Client: What is this target, and where does the binder sit? The target sequence is: MTDMKIINFNNVEPIEMVPGIFRHTLIFTNNVMMVYFDLKKDAELPMHSHPHTQMGYIVKGKLEFHIYDKKYILKSGDSYLAPSNIEHGARVIEDCIVIDVFNPARDDYK
The binder is a nanobody, which starts as: QVQLVETGGGLVQAGGSLRLSCAASGNLPNIVSMGWFRQAPGKQRELVAAIYSNGKEYYADSVKGRFTISRDNTKGSVYLQMNSLKPEDTAVYYCAATASIRSWNFRYYWGRGTQVTVSS

Co-folded model of the target and the binder:
């Protein structure tokens, strides 16, 4: 009962993490968290790292993903992995919707 | 303890220009961006322009080509040059700084705002 949750991103108040980058924390357990990101064209996700393993899926838009001193152009249907403690960042080329999954759940996003 | 102070607002005719300035009192640790938001009466606050720590700039579509954000690294000040102003630009303009606090979590610091009024 308390382990099940159904939610629509429209019912979660967005948090503007940095200018142009909006987070909607959707659902989670202790071990996994799903987050909806709304990314505005030309916004920057600063290079950063965290102990949580992060997988992402581009629902729509175009994103320049930065990892391992390389840049990758990702578009709708593409996925990425940011392993634990590996620096990553991005530049938003076209307005994006991205679903990120974290393992373990990020307590600071709850 | 840290305060952001905006200056440069005022009344201007459509087509005119204004330059907003923002100065920080005190030290802002781990700043990843500085920028300008605006809020018109009855509307939600919206991002206008930002400059990130790597120097990249962001502009809302409604202001691209008319507004220019810049930063004086020696003073820690940020500026917004607003050209070709329109009545729709009328709003209170807020300076904002975004600090990283840990593991890609962030805190905003806000100024008190400065009024910009564009008459037709």

Consultant: The target is a cupin domain-containing protein from the Asgard group; cupins are compact β-barrel proteins. The modelled site joins two strand stretches, Glu16 to Val18 and Asp42 to Leu45, with loops around Pro19, Pro46 and His48 to His50, plus Arg106 and Asp108 near the end of the chain. It offers a greasy middle with acidic residues around it. Residues are numbered sequentially along each chain. Both the structures and the verdicts on binding are computed, the verdicts from a predicted score for the interface; nothing here is measured.

Client: Trial 1 is F106I, in the binder's CDR3. Does it improve complementarity at the interface with the target?

Consultant: No, predicted binding worsens greatly, so the starting design remains the current lead. Binder Phe106 packs against target Met17 and Val18, whereas the model finds no dependable placement for Ile106. Isoleucine is greasy too, so the missing aromatic ring is the likelier problem.

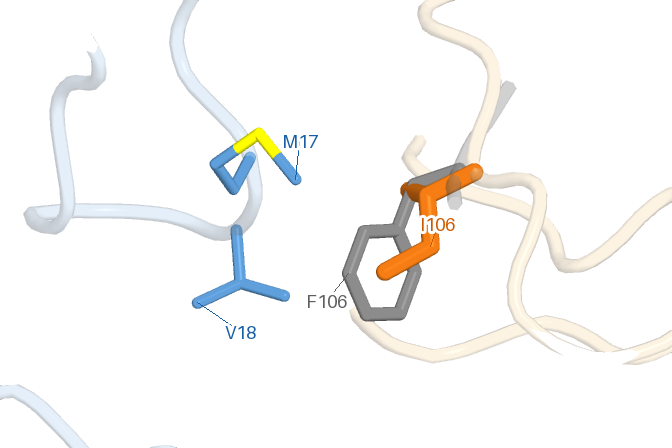
F106I, with the old side chain in gray, the new one in orange and target residues Met17 and Val18 in blue. Here and below, any dashes link polar atoms that lie close in one sampled model; the text follows the consensus of the predictions, so the two can differ.

Client: Trial 2 is S103G, also in CDR3. Does it leave binding unchanged?

Consultant: No, predicted binding goes up by a large margin, and S103G becomes the current lead. The backbone of Ser103 hydrogen-bonds to target Arg106; Gly103 loses that and only grazes His48 and Ser49. Its neighbours gain instead: binder Trp104 reaches Ser49 and Pro51, and Phe106 adds Leu45. Glycine's small size and flexibility may let the loop settle closer.

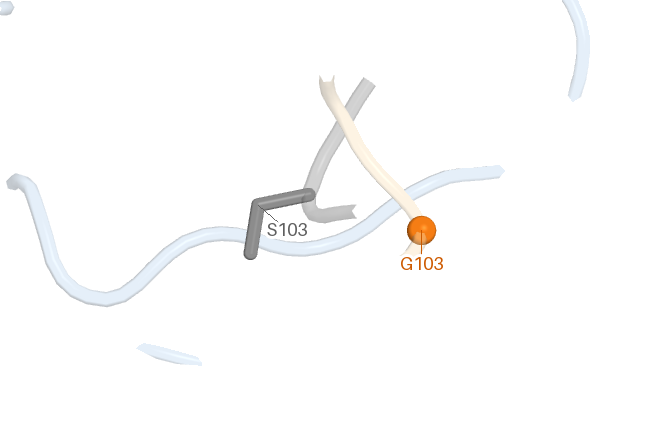
S103G, with the old binder laid onto the new pose and no target residue close enough to be drawn.

Client: Trial 3 pairs S33N in CDR1 with F106Y in CDR3. Would you be able to tell me whether S33N/F106Y damages the interface between this binder and the target?

Consultant: Yes, binding likely suffers badly, and the S103G design stays in front. In the lead, Ser33 touches target Pro19, while Phe106 packs on Met17, Val18, Leu45 and Pro46. With both mutations, neither new side chain has a trustworthy position. Added polarity at two greasy contacts may contribute, but the pair can't show which mutation matters more.

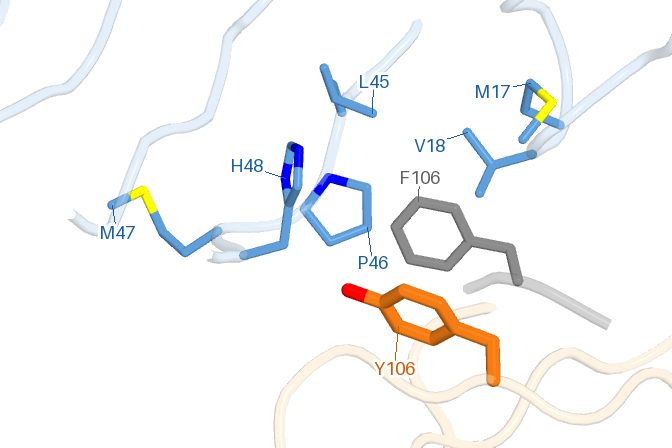
F106Y from the S33N/F106Y variant, laid onto the earlier design's pose, with target Met17, Val18, Leu45, Pro46, Met47 and His48.

Client: Trial 4 is V32M in CDR1 with G103Q in CDR3. Would V32M/G103Q help or hurt the interaction with the target?

Consultant: Hurt, and severely, according to the prediction; the current lead is unchanged. Met32 keeps Val32's packing on target Pro46, but Gln103 finds no lasting partner. Nearby, Trp104 loses Ser49 and Phe106 loses Pro46. A bulkier residue at 103 may disturb the loop, though the mutations aren't separated here.

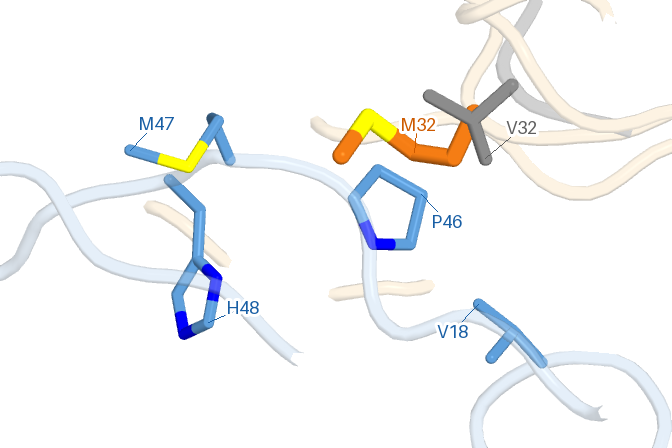
V32M, shown with target residues Val18, Pro46, Met47 and His48.

Client: Trial 5 is G103P with Y108E, both in CDR3. Does G103P/Y108E improve complementarity at the interface with the target?

Consultant: No, binding is predicted to worsen greatly, and the lead stands. Tyr108's side chain hydrogen-bonds to the backbone of target Glu16, and it packs on Glu16, Met17 and Val18. Neither Pro103 nor Glu108 can be placed reliably. Glu108 lacks the aromatic ring, and Pro103 is more rigid than glycine; either could be responsible.

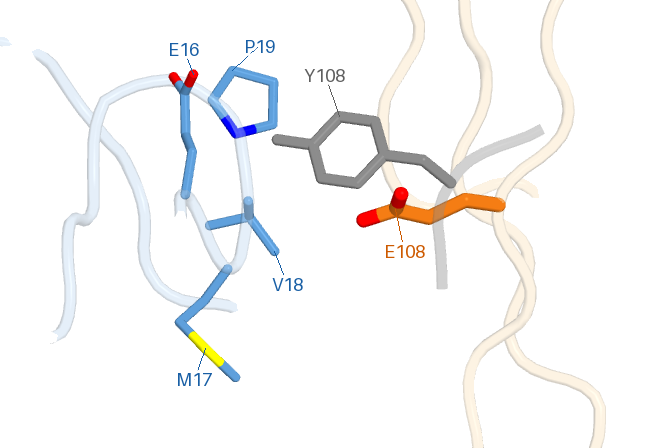
Y108E from the G103P/Y108E variant, laid onto the earlier design's pose, with target Glu16, Met17, Val18 and Pro19.

Client: Trial 6 combines S33Y in CDR1 with Y52M in CDR2. Does S33Y/Y52M leave binding unchanged?

Consultant: No, predicted binding goes down sharply, so the current lead is kept. Tyr52's side chain hydrogen-bonds to the backbone of target Pro19 and Glu44, and it packs on Pro19, Ala43 and Glu44. Methionine can't replace those hydrogen bonds through its side chain in the same way, but the larger residue at 33 might also matter. The model is unsure of both placements.

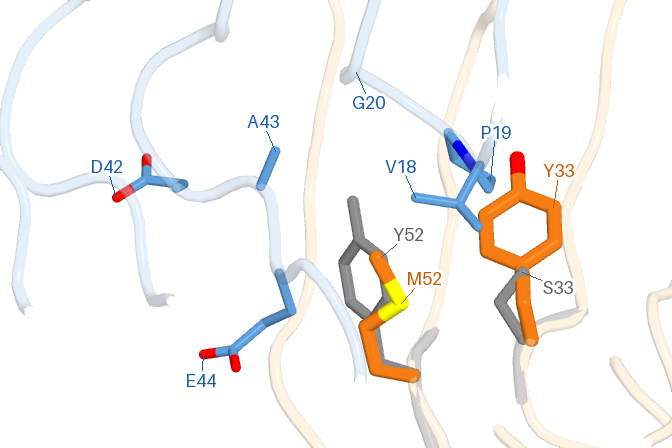
Y52M and S33Y, laid onto the earlier design's pose, with target Val18, Pro19, Gly20, Asp42, Ala43 and Glu44.

Client: Trial 7 is Y52F alone. Would you be able to tell me whether it damages the interface between this binder and the target?

Consultant: Yes, binding likely suffers, again by a large margin, and the lead doesn't change. Phenylalanine keeps the ring but lacks the hydroxyl, so the side-chain hydrogen bonds to Pro19 and Glu44 can't form. That is the likely reason Phe52 has no convincing modelled position.

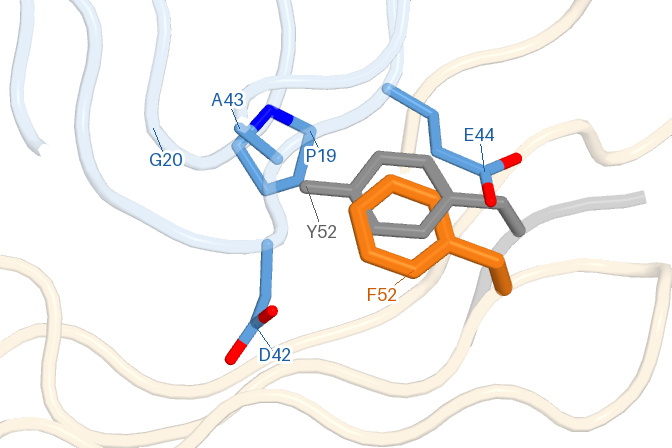
Y52F, shown with target residues Pro19, Gly20, Asp42, Ala43 and Glu44.

Client: Trial 8 takes F106Y by itself. Would it help or hurt the interaction with the target?

Consultant: Hurt, on the prediction, though less drastically than in the trial that paired it with S33N. The current lead stays. Tyr106 still packs on target Met17, Val18 and Pro46 but loses Leu45. The added hydroxyl probably suits this greasy pocket poorly.

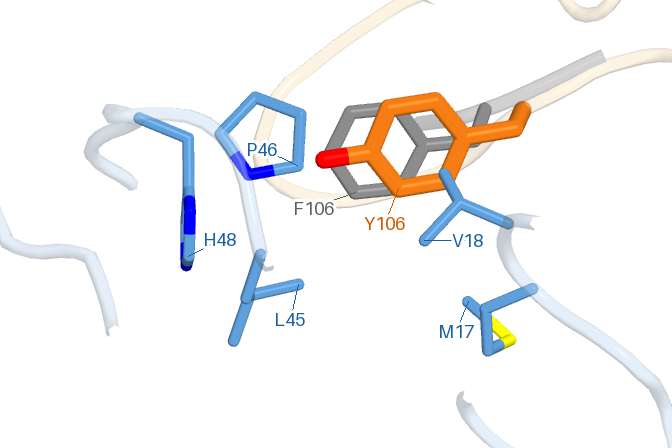
F106Y, shown with target residues Met17, Val18, Leu45, Pro46 and His48.

Client: Trial 9 is N54R in CDR2. Does it improve complementarity at the interface with the target?

Consultant: No, predicted binding is about the same, and N54R isn't carried forward. Asn54 hydrogen-bonds to target Glu44. Arg54 makes a salt bridge there and a hydrogen bond to His66, while binder Lys56 shifts from Glu44 to a salt bridge with Asp42. Lys56 also ends up near target Arg91, and that like charge may offset some of the gain.

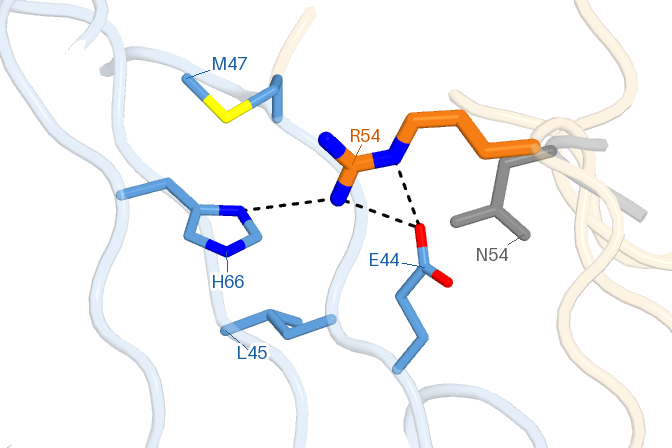
N54R, shown with target residues Glu44, Leu45, Met47 and His66.

Client: Trial 10 is N54T with Y58I, both in CDR2. Does N54T/Y58I leave binding unchanged?

Consultant: No, predicted binding goes up, and this pair joins S103G in the current lead. Thr54 keeps the hydrogen bond to target Glu44 and adds packing on it. Ile58 gives up Tyr58's contact with Lys40 but still covers Asp42 and Ala43. Lys56 gains a salt bridge with Asp42. The compact side chains may simply fit better, but the credit can't be divided between them.

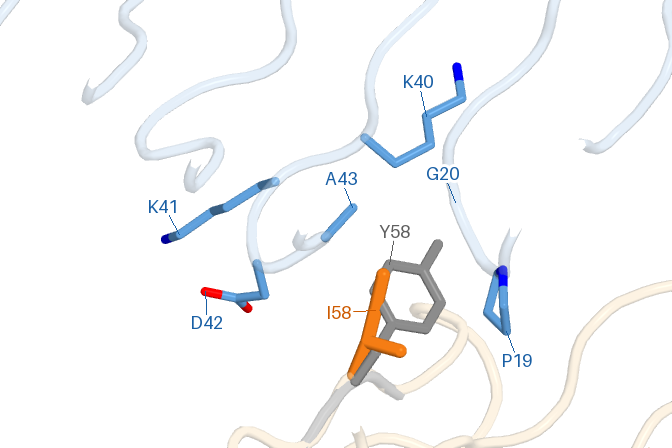
Y58I, shown with target residues Pro19, Gly20, Lys40, Lys41, Asp42 and Ala43.

Client: Trial 11 is G103F in CDR3. Would you be able to tell me whether it damages the interface between this binder and the target?

Consultant: Yes, binding likely suffers, and Gly103 stays in the lead. Phe103 does gain contacts, packing on target His50 and Pro51, with a backbone hydrogen bond to Arg106. But Trp104 trades Ser49 and His50 for Met17, Leu45 and Pro46, and Tyr52 loses its packing on Pro19. The bulky ring may be forcing its neighbours to move; the contacts alone don't settle it.

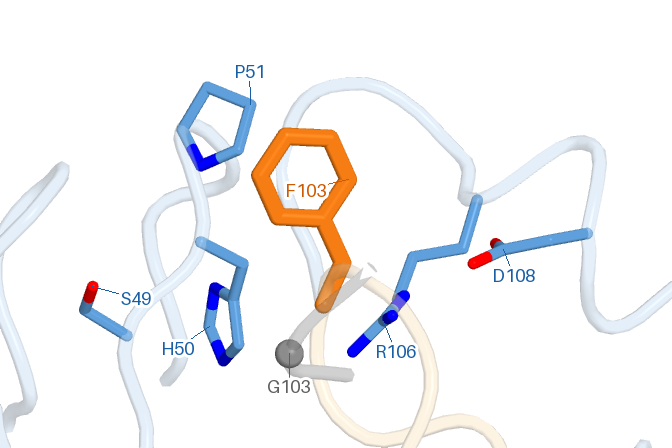
G103F, with the old binder laid onto the new pose and target Ser49, His50, Pro51, Arg106 and Asp108.

Client: Trial 12 is Y108R. Would it help or hurt the interaction with the target?

Consultant: Hurt, by a wide margin in the prediction, so the lead holds. An arginine might be expected to like target Glu16, yet no reliable position emerges for it. Losing tyrosine's aromatic ring, which packs on Glu16, Met17 and Val18, is a more plausible cause than charge.

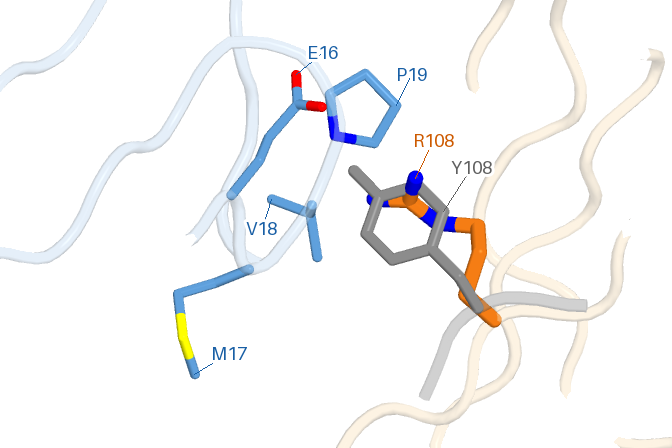
Y108R, shown with target residues Glu16, Met17, Val18 and Pro19.

Client: Trial 13 is W104G, next to Gly103. Does it improve complementarity at the interface with the target?

Consultant: Yes, predicted binding improves, and W104G enters the current lead. Trp104's packing on target Ser49, His50 and Pro51 disappears. Gly104 keeps a backbone hydrogen bond to Arg106 and adds one between backbones with Ser49. Gly103's backbone also bonds to Arg106, Asn105 hydrogen-bonds to Asp108, and Phe106 reaches His48. Removing the bulk probably lets the loop sit closer.

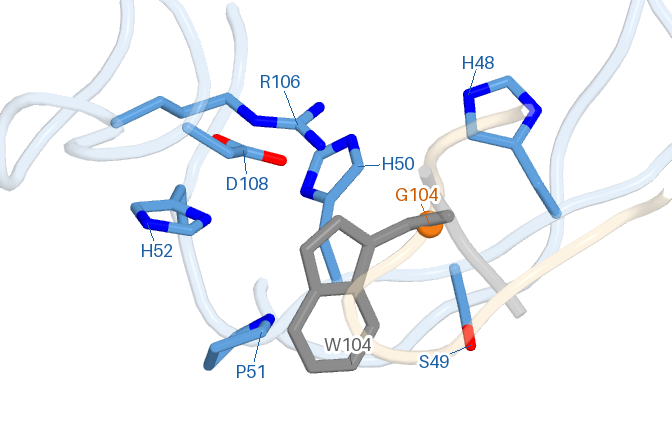
W104G, shown with target residues His48, Ser49, His50, Pro51, His52, Arg106 and Asp108.

Client: Trial 14 is I58P in CDR2. Does it leave binding unchanged?

Consultant: No, predicted binding goes down steeply, and Ile58 is retained. Ile58 packs on target Asp42 and Ala43, but Pro58 has no dependable pose. Proline's rigid ring probably disturbs the local backbone.

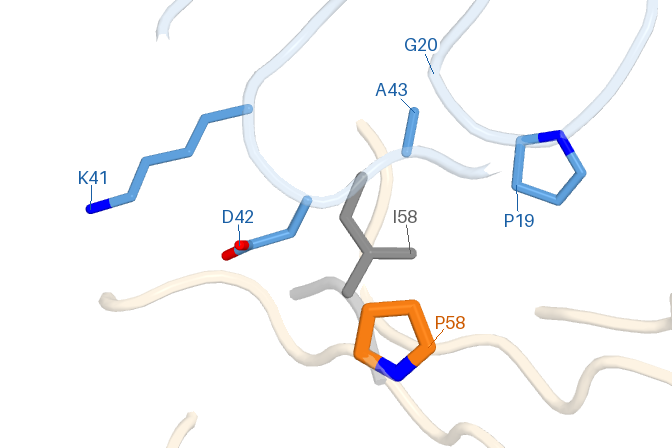
I58P, shown with target residues Pro19, Gly20, Lys41, Asp42 and Ala43.

Client: Trial 15 pairs Y52W with T54S, both in CDR2. Would you be able to tell me whether Y52W/T54S damages the interface between this binder and the target?

Consultant: Yes, binding likely suffers, and the current lead remains. Trp52 touches more of the target, adding Val18 and Pro46, but loses Tyr52's hydrogen bonds to the backbone of Pro19 and Glu44. Ser54 keeps its hydrogen bond to Glu44 without Thr54's packing. The missing tyrosine hydroxyl is a likely factor, though the pair leaves the shares unclear.

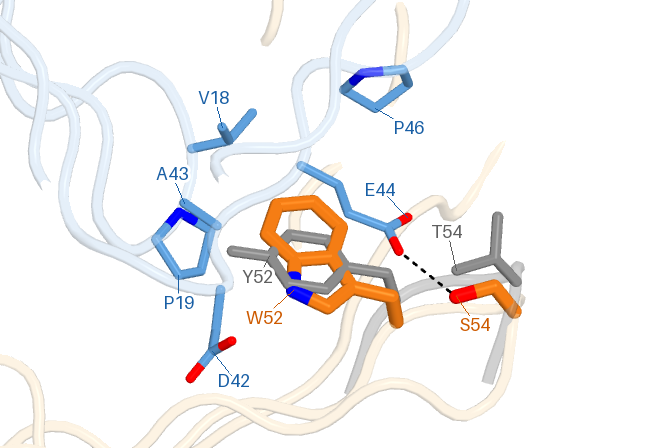
Y52W and T54S, shown with target residues Val18, Pro19, Asp42, Ala43, Glu44 and Pro46.

Client: Trial 16 is N105Q in CDR3. Would it help or hurt the interaction with the target?

Consultant: Neither, really: predicted binding is about the same, and Asn105 is kept. Asn105 hydrogen-bonds to target Asp108, while Gln105 packs on it instead. The two similar polar side chains seem to be near equivalents here.

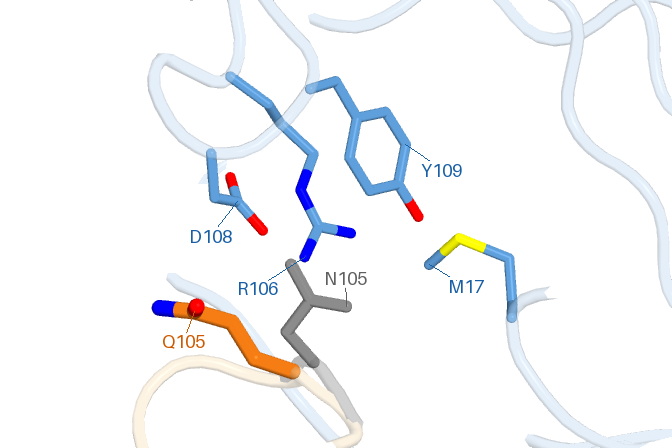
N105Q, shown with target residues Met17, Arg106, Asp108 and Tyr109.

Client: Which design comes out best overall?

Consultant: The one carrying N54T/Y58I/S103G/W104G, predicted to bind far better than the start. Its sequence is: QVQLVETGGGLVQAGGSLRLSCAASGNLPNIVSMGWFRQAPGKQRELVAAIYSTGKEIYADSVKGRFTISRDNTKGSVYLQMNSLKPEDTAVYYCAATASIRGGNFRYYWGRGTQVTVSS

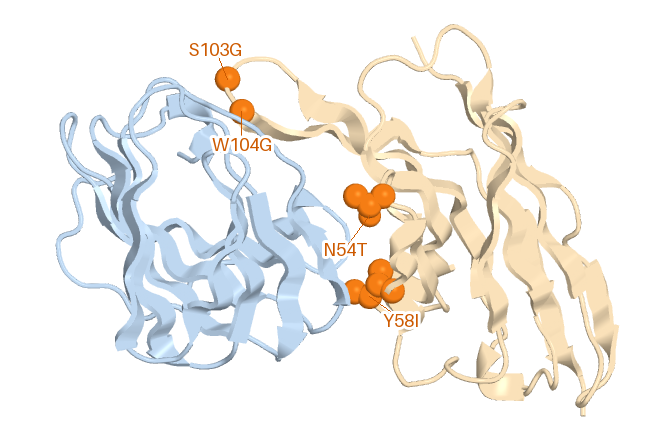
The whole final complex, with the target in pale blue, the binder in pale orange and the side chains that differ from the start as orange spheres.

Client: So what does this target want from a binder?

Consultant: The predictions favor aromatic anchors over the strands. Position 106 wants phenylalanine, against target Met17, Val18, Leu45 and Pro46; isoleucine and tyrosine both lose ground. Position 108 wants tyrosine, against Glu16 to Val18. Arginine fails there, and glutamate fails alongside G103P. Position 52 wants tyrosine for both its ring and its hydroxyl. Phenylalanine alone is much worse, and methionine and tryptophan also fall short, though each was tried with a second mutation.

At the acidic edge, threonine at 54 and isoleucine at 58 work as a pair, beside Lys56 and its salt bridge with Asp42. Proline at 58 is best avoided. Glycine suits 103, where phenylalanine is worse and glutamine and proline appear only in losing pairs. Glycine also beats tryptophan at 104, at least once 103 is glycine. Position 105 accepts asparagine or glutamine. Changes at 32 and 33 appear only in losing pairs, so keeping valine and serine is the cautious choice. The broader lesson is that extra contacts don't guarantee a better prediction: G103F and Y52W/T54S both gain some and still lose.